# Ranking minibinder variants against metallopeptidase ImmA

Target, metallopeptidase ImmA: MNIKGTVEKLIKNNNTNNPFEICKALDIVVKFENLGNIFGYCDTHFRMRSIHINENVPEHLQAFVCAHELGHALLHRNINTPFLSKNTLFSIDKIERQANTFAVELLLPDNILK

Starting binder: SEKEIMWGNLKIVRKAIKKAEEEGDNLELEEILVTYVLFRPYFNYISDDEDEKSEFPRELLKLKKEAYEIMERNSQ

Predicted complex (target, then binder):
């Protein structure tokens, strides 16, 4: 799976690396709500994809959570993905590792200074 | 200050990458990358120097490239 290449195309097609702007462009609903110990998760109801972000974590973590869950929405469309929390953020789970790679490449792309 | 903390953290990051490389620990390399992606927004908000605003993200990009190259070699 070429996650970096996928992210580079996504940035080019949307002219942004801002995960919230990309969600808007892709009709993915972003909701901020109290999630307790959970940082966020991705949910699909019928044909509607939504990303749920804990309103009680710092803004820079919220941006990372959005990017991570967007990775799930695009790379793991047909798989139930785990809730993101401090216990799953750095697990050895392959699909979590892929979503983190997606988030790193989105938030810090090679051409960010152009 | 937050600026000094961010640059001090970059020194810590470089040492952590070197240690993770010596140990072959790809999960630790990823943890380092995720942690330092989180610092980029702070630098953009707290620096008044235009050259300095570009320097921190540039250093993060070097670290990203280095970490992924190490992880790729470890996976062979």
């Amino acid at each position: 799976m070429n996650i970096k290449g996928t992210v580079e195309k996504l940035i080019k097609n949307n002219n942004t690396n801002n995960p919230f702007e990309i969600c808007k462009a892709l009709d993915i609903v972003v909701k901020f709500e109290n999630l307790g110990n959970i940082f966020g998760y991705c949910d699909t109801h019928f044909r509607m994809r939504s990303i749920h972000i804990n309103e009680n974590v710092p803004e820079h973590l919220q941006a990372f959570v959005c990017a991570h869950e967007l990775g799930h929405a695009l790379l793991h469309r047909n798989i139930n993905t785990p809730f993101l929390s401090k216990n799953t953020l750095f697990s050895i789970d392959k699909i979590e590792r892929q979503a983190n790679t997606f988030a790193v490449e989105l938030l810090l792309p090679d051409n960010i200074l152009k | 200050s937050e600026k000094e903390i961010m640059w001090g953290n970059l020194k810590i990051v470089r040492k952590a990458i070197k240690k993770a490389e010596e140990e072959g620990d790809n999960l630790e390399l990823e943890e380092i990358l995720v942690t330092y992606v989180l610092f980029r927004p702070y630098f953009n908000y707290i620096s008044d120097d235009e050259d300095e605003k570009s320097e921190f993200p540039r250093e993060l990009l070097k670290l990203k490239k280095e970490a992924y190259e190490i992880m790729e070699r470890n996976s062979q």

Every structure and binding effect described here was predicted by computation rather than measured.

## Round 1: Y to L at position 36, R to L at 40, Y to D at 68

This variant scored far above the starting binder and became the template for further mutations.

On binder helix 3, Y68 had rested against target T101 and V104. D68 instead formed a salt bridge with target K4, despite lying near the target's acidic E105 and D110. On helix 2, position 36 made no lasting contact before or after. R40 had leaned on target I112, whereas L40 only grazed target L107, L108 and I112. Binder L33 also gained contact with target V104. The new charge pair may have helped, but no mutation was tested alone.

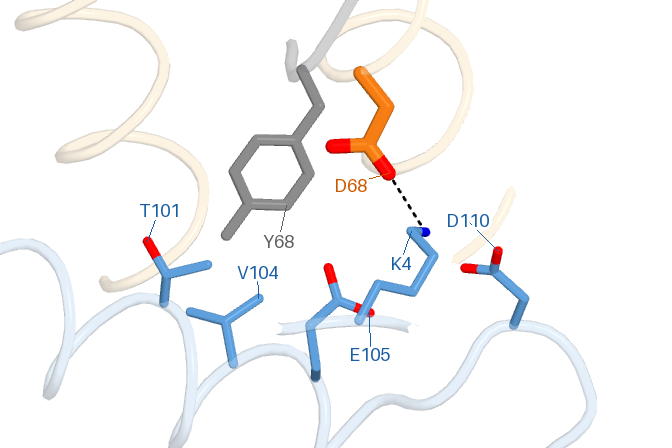
Y to D at position 68 with target K4, E105 and D110, showing the old side chain in gray, the new in orange and target residues in blue. Throughout, dashed lines are the polar contacts of just the one model drawn; only those that persist from model to model count as bonds in the text.

## Round 2: L to Q at position 60, K to Y at 64, D to F at 68

These helix 3 mutations were computed to be strongly unfavorable.

The binder adopted a different pose, and Q60 lost leucine's faint contact with target L108. Y64 still met L108, but lacked lysine's salt bridges to target E105 and D110. F68 traded the bridge to target K4 for packing against target F90, N100, T101 and V104. Aromatic packing apparently could not replace charge pairs that helped orient the helix.

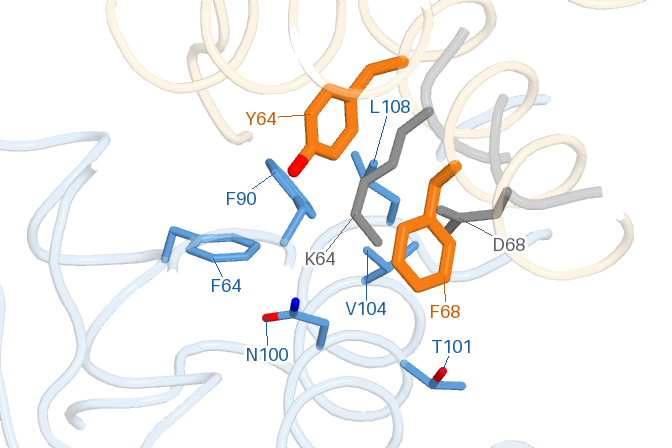
D to F at position 68 and K to Y at 64 with target F90, V104 and L108, the old binder overlaid on the new pose.

## Round 3: L to V at position 38, P to K at 41, Y to I at 42

The result scored far below the template.

Along helix 2, L38 had covered target F64, while P41 and Y42 met target H60. In an altered pose, all three replacements contacted target V104, with V38 also reaching target N100 and T101, and I42 reaching F64 and N100. The original residues may have helped hold this stretch beside H60.

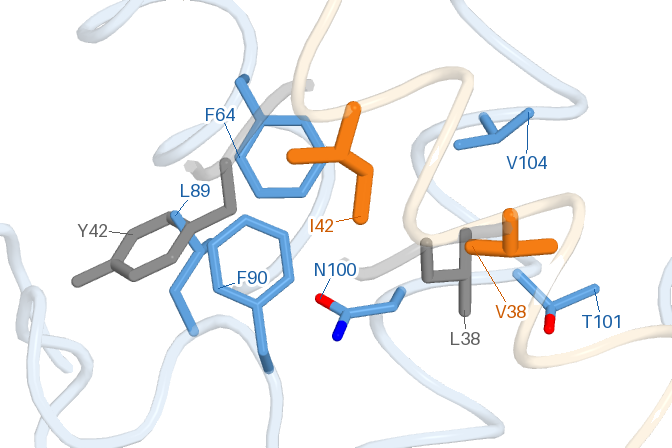
Y to I at position 42 and L to V at 38 with target F64, N100 and V104, the old binder overlaid on the new pose.

## Round 4: P to Y at position 57, L to K at 61, D to Y at 68

Together, these were computed to be highly unfavorable.

Position 57 moved from target L113 to L108 and I112. K61 kept leucine's contacts with target L108 and D110 but lost I112 and L113, and binder R58 also left L113. Y57 and K61 hydrogen-bonded to the target backbone, while Y68 exchanged the bridge to target K4 for a hydrogen bond to E105. The new bonds seemingly did not repay the lost packing and charge pair.

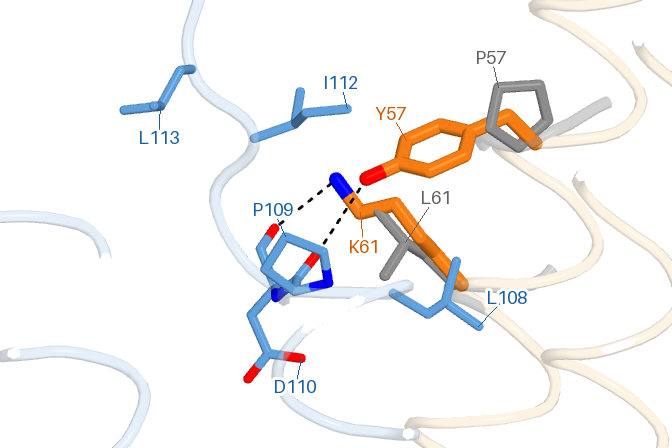
L to K at position 61 and P to Y at 57 beside target P109, D110, I112 and L113.

## Round 5: L to F at position 27, E to G at 30, E to Q at 31

This helix 2 variant scored below the template by a wide margin.

F27 kept contact with target R97 and added S91 and I92, while position 31 stayed against target F90. G30, however, lost glutamate's salt bridge to R97. That loss, along with glycine's tendency to destabilize helices, offered a plausible explanation.

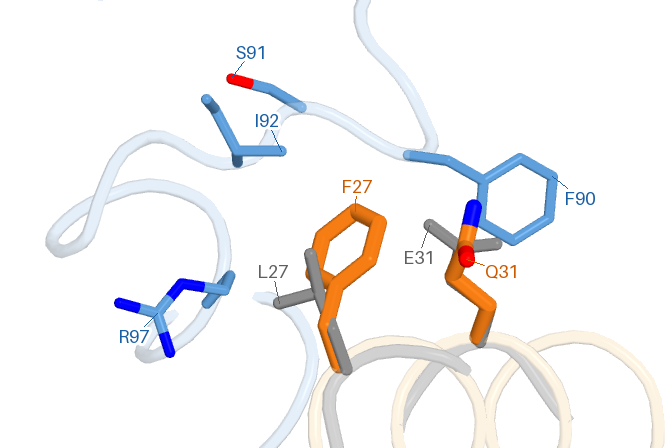
L to F at position 27 and E to Q at 31 with target F90, S91, I92 and R97.

## Round 6: L to M at position 33, K to L at 64

The pair was computed to be very unfavorable.

L33 had contacted target V104, and K64 had bridged target E105 and D110. The variant could not be placed reliably, so its contacts were unknown. Leucine's inability to pair with those acids was a likely contributor.

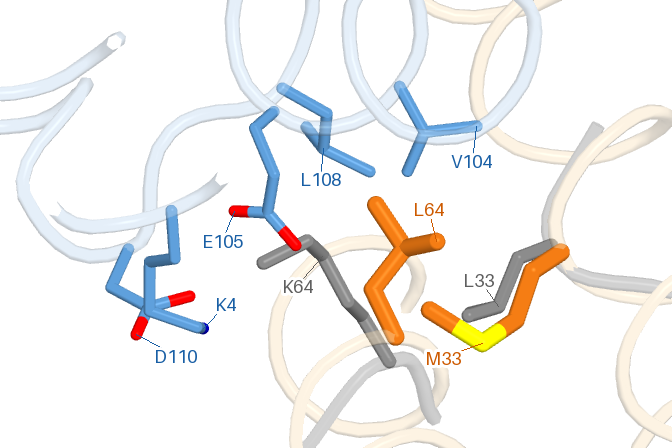
K to L at position 64 and L to M at 33, overlaid on the earlier pose near target V104, E105 and D110.

## Round 7: V to M at position 37, K to E at 64

With these mutations, the binder scored far below the template.

V37 had nestled against the target's hydrophobic V104, L107 and L108, but no dependable arrangement emerged for the variant. Methionine may have fitted that patch poorly, and E64 would be expected to repel target E105 and D110.

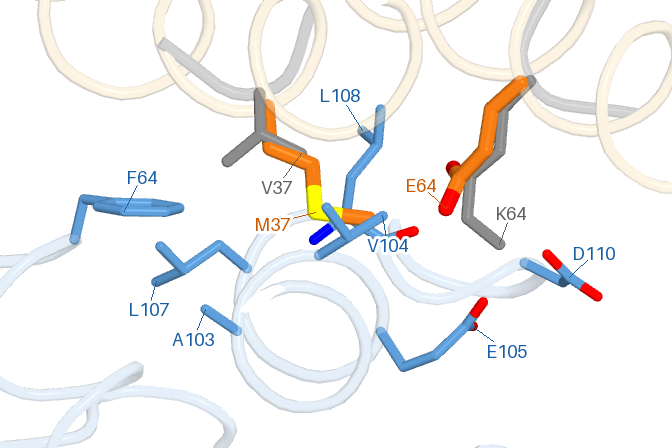
K to E at position 64 and V to M at 37, overlaid on the earlier pose near target V104, E105, L107 and D110.

## Round 8: P to L at position 41, P to L at 57

This design scored above the template and replaced it.

On helix 2, L41 kept proline's contact with target H60 and added F64. On helix 3, L57 kept target L113 and added I112. Binder Y45 also came to rest on H60. Leucine reaches farther than proline and can donate a backbone hydrogen bond, so fuller packing and steadier helices could both have contributed. Neither mutation could be credited alone.

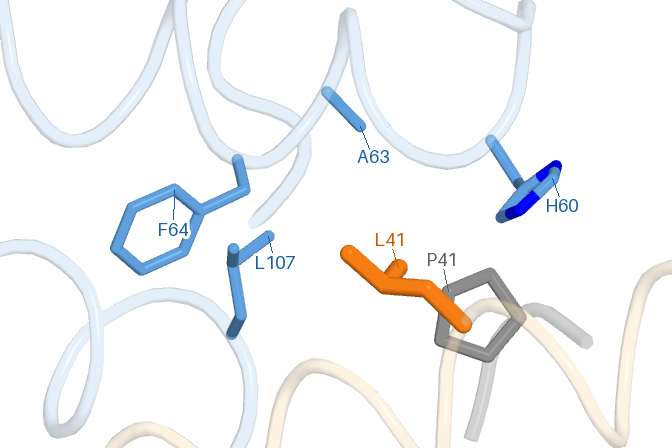
P to L at position 41 with target H60, A63, F64 and L107.

## Round 9: L to M at position 27, V to L at 37, K to F at 64

Against the new template, this combination was computed to be strongly unfavorable.

L27 had touched target R97, V37 the hydrophobic patch, and K64 the target's acidic pair. The variant's placement was too uncertain to interpret, as in rounds 6 and 7, which had also removed that lysine.

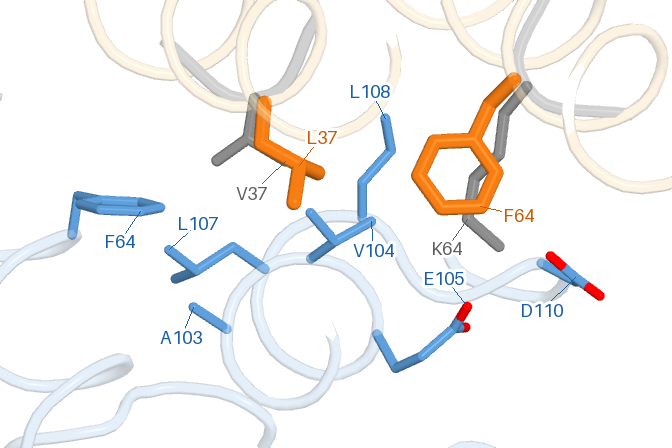
K to F at position 64 and V to L at 37, overlaid on the earlier pose near target V104, E105, L108 and D110.

## Round 10: V to I at position 37, L to K at 41

The variant scored far below the template.

I37 retained valine's contacts and added target F64, whereas K41 lost F64 and kept only target H60. Binder Y42 left H60 and binder L61 left target D110. Lysine probably suited the aromatic surface less well than leucine, though extra bulk at position 37 may also have mattered.

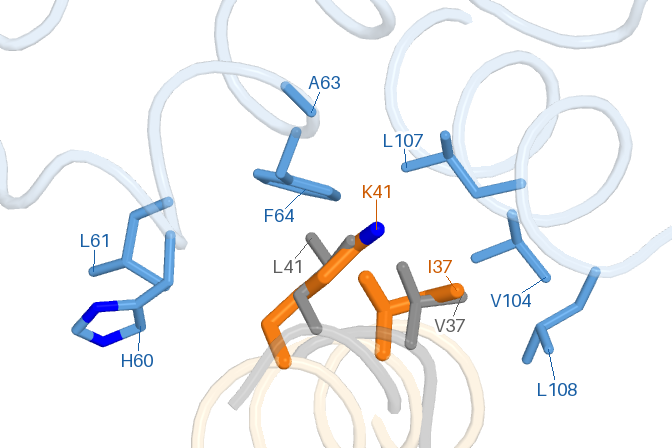
V to I at position 37 and L to K at 41 with target H60, F64, V104 and L107.

## Round 11: V to F at position 37, L to T at 41

These mutations were computed to be markedly unfavorable.

F37 gained target F64 but lost V104, and T41 retained only target H60. Binder V34 and L38 both came off F64, and binder Y42 off H60. Despite gains elsewhere, such as V34 reaching target L89, the large ring may have displaced its neighbors.

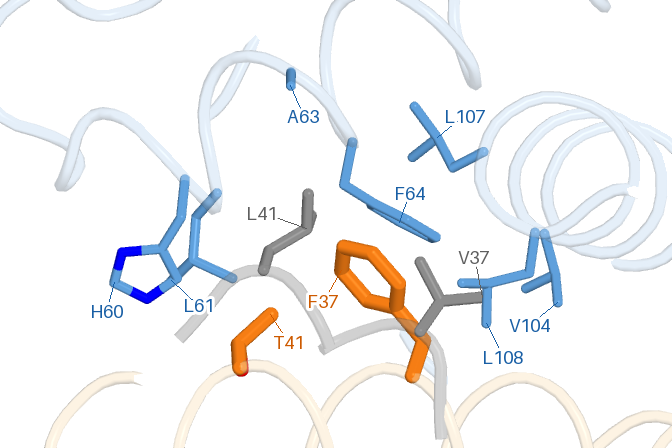
V to F at position 37 and L to T at 41 with target H60, F64, L107 and L108.

## Round 12: Y to L at position 42, K to N at 64

This pair scored far below the template.

Y42 had lain against target H60, but the variant yielded no trustworthy pose for comparison. Short, neutral asparagine could not reproduce lysine's salt bridges, again suggesting a need for positive charge at position 64.

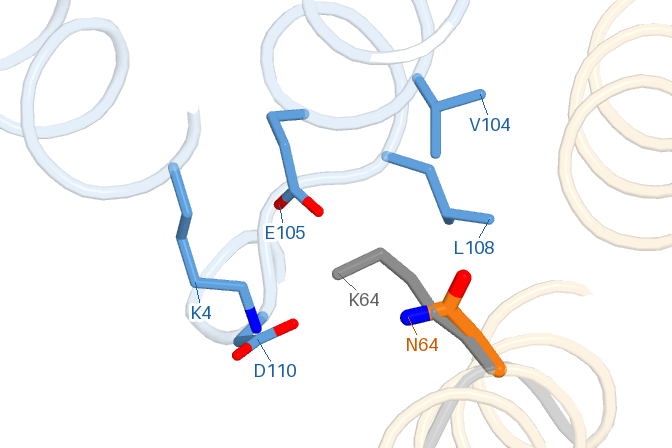
K to N at position 64, overlaid on the earlier pose near target E105, L108 and D110.

## Round 13: E to K at position 31, D to E at 68

The design scored about level with the template, which was retained.

K31 lay against target F90 as glutamate had, and E68 preserved the bridge to target K4. Either acid seemed adequate at position 68, while the F90 contact probably relied on side-chain carbons more than charge.

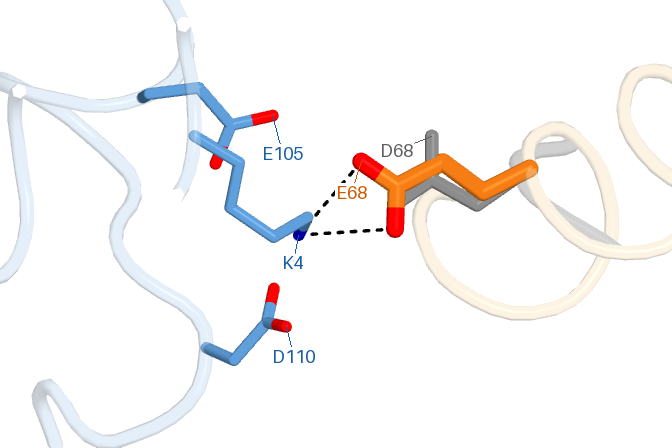
D to E at position 68 with target K4, E105 and D110.

## Round 14: Y to Q at position 42, E to Q at 66

These mutations were computed to be roughly neutral and were not kept.

Q42 only brushed target H60, where tyrosine had packed, and position 66 had no persistent target partner in either form. The ring at position 42 therefore appeared dispensable in this template.

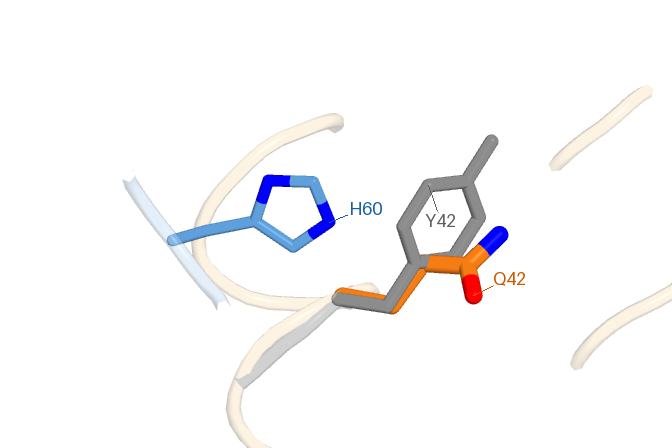
Y to Q at position 42 beside target H60.

## Round 15: E to K at position 31, L to A at 60

Scoring about the same, this variant left the template in place.

K31 again met target F90, and A60, like leucine, only skimmed target L108. Binder L36 and L40 gained packing against L108 without evident net benefit. Position 60 seemed peripheral.

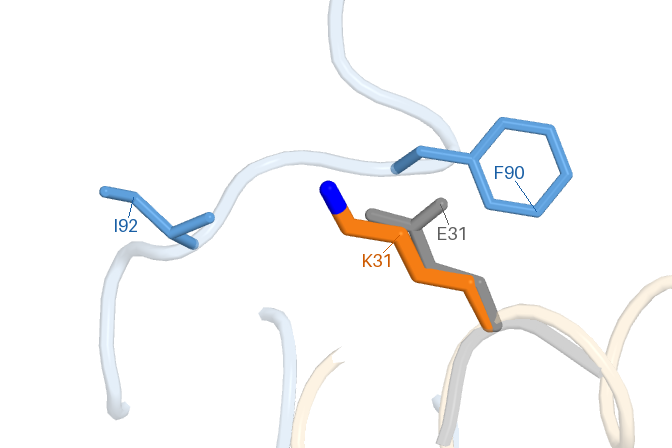
E to K at position 31 with target F90 and I92.

## Round 16: E to K at position 31, L to V at 57, M to L at 71

The computed effect was negligible, and the template stood.

K31 kept target F90, and position 71 remained without a steady contact. V57 held target L113 but lost I112, a loss that was either minor or offset, perhaps by binder L40 settling against target L108.

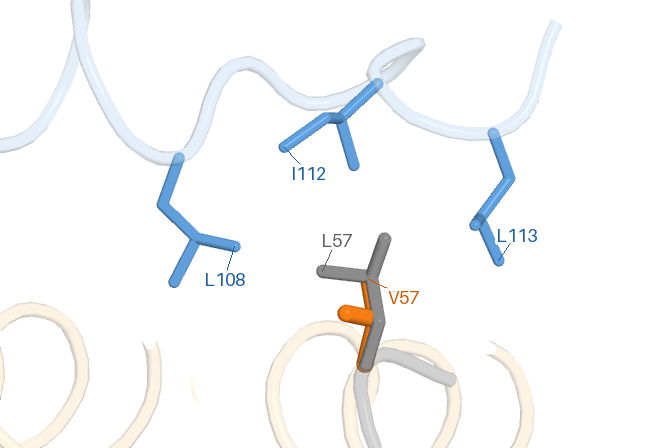
L to V at position 57 with target L108, I112 and L113.

## The resulting design and what the predictions favored

The best design came from round 8 and scored far above the start. It carried Y to L at position 36, R to L at 40, P to L at 41 and 57, and Y to D at 68.

Its sequence: SEKEIMWGNLKIVRKAIKKAEEEGDNLELEEILVTLVLFLLYFNYISDDEDEKSEFLRELLKLKKEADEIMERNSQ

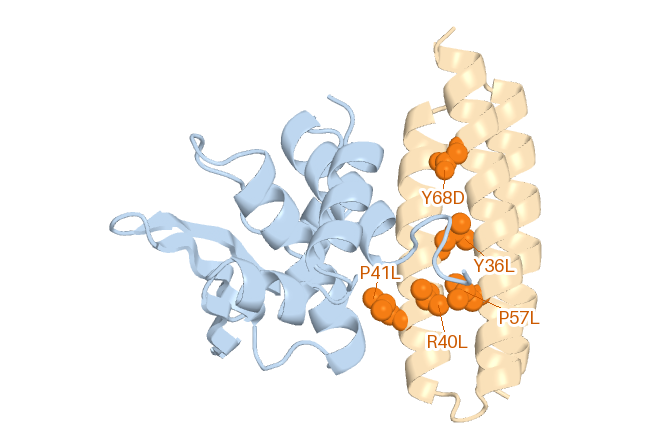
The final complex, with the target in pale blue, the binder in pale orange and side chains differing from the start as orange spheres.

The predictions favored a hydrophobic face built from two binder helices. On helix 2, V34, L38 and L41 covered target F64, while compact V37 fitted against target V104, L107 and L108. On helix 3, L57 and L61 met the nonpolar side chains of I112 and L113 in a target loop. Complementary charges bordered this face: binder E30 paired with target R97, binder K64 with target E105 and D110, and an acid at binder position 68 with target K4.

Binder positions 31, 42 and 60 tolerated some variation. The predictions disfavored variants that replaced K64, enlarged V37, removed the acid at position 30 or 68, or put polar side chains at 41 or 61. Because mutations always came in groups, each of these preferences remained an inference.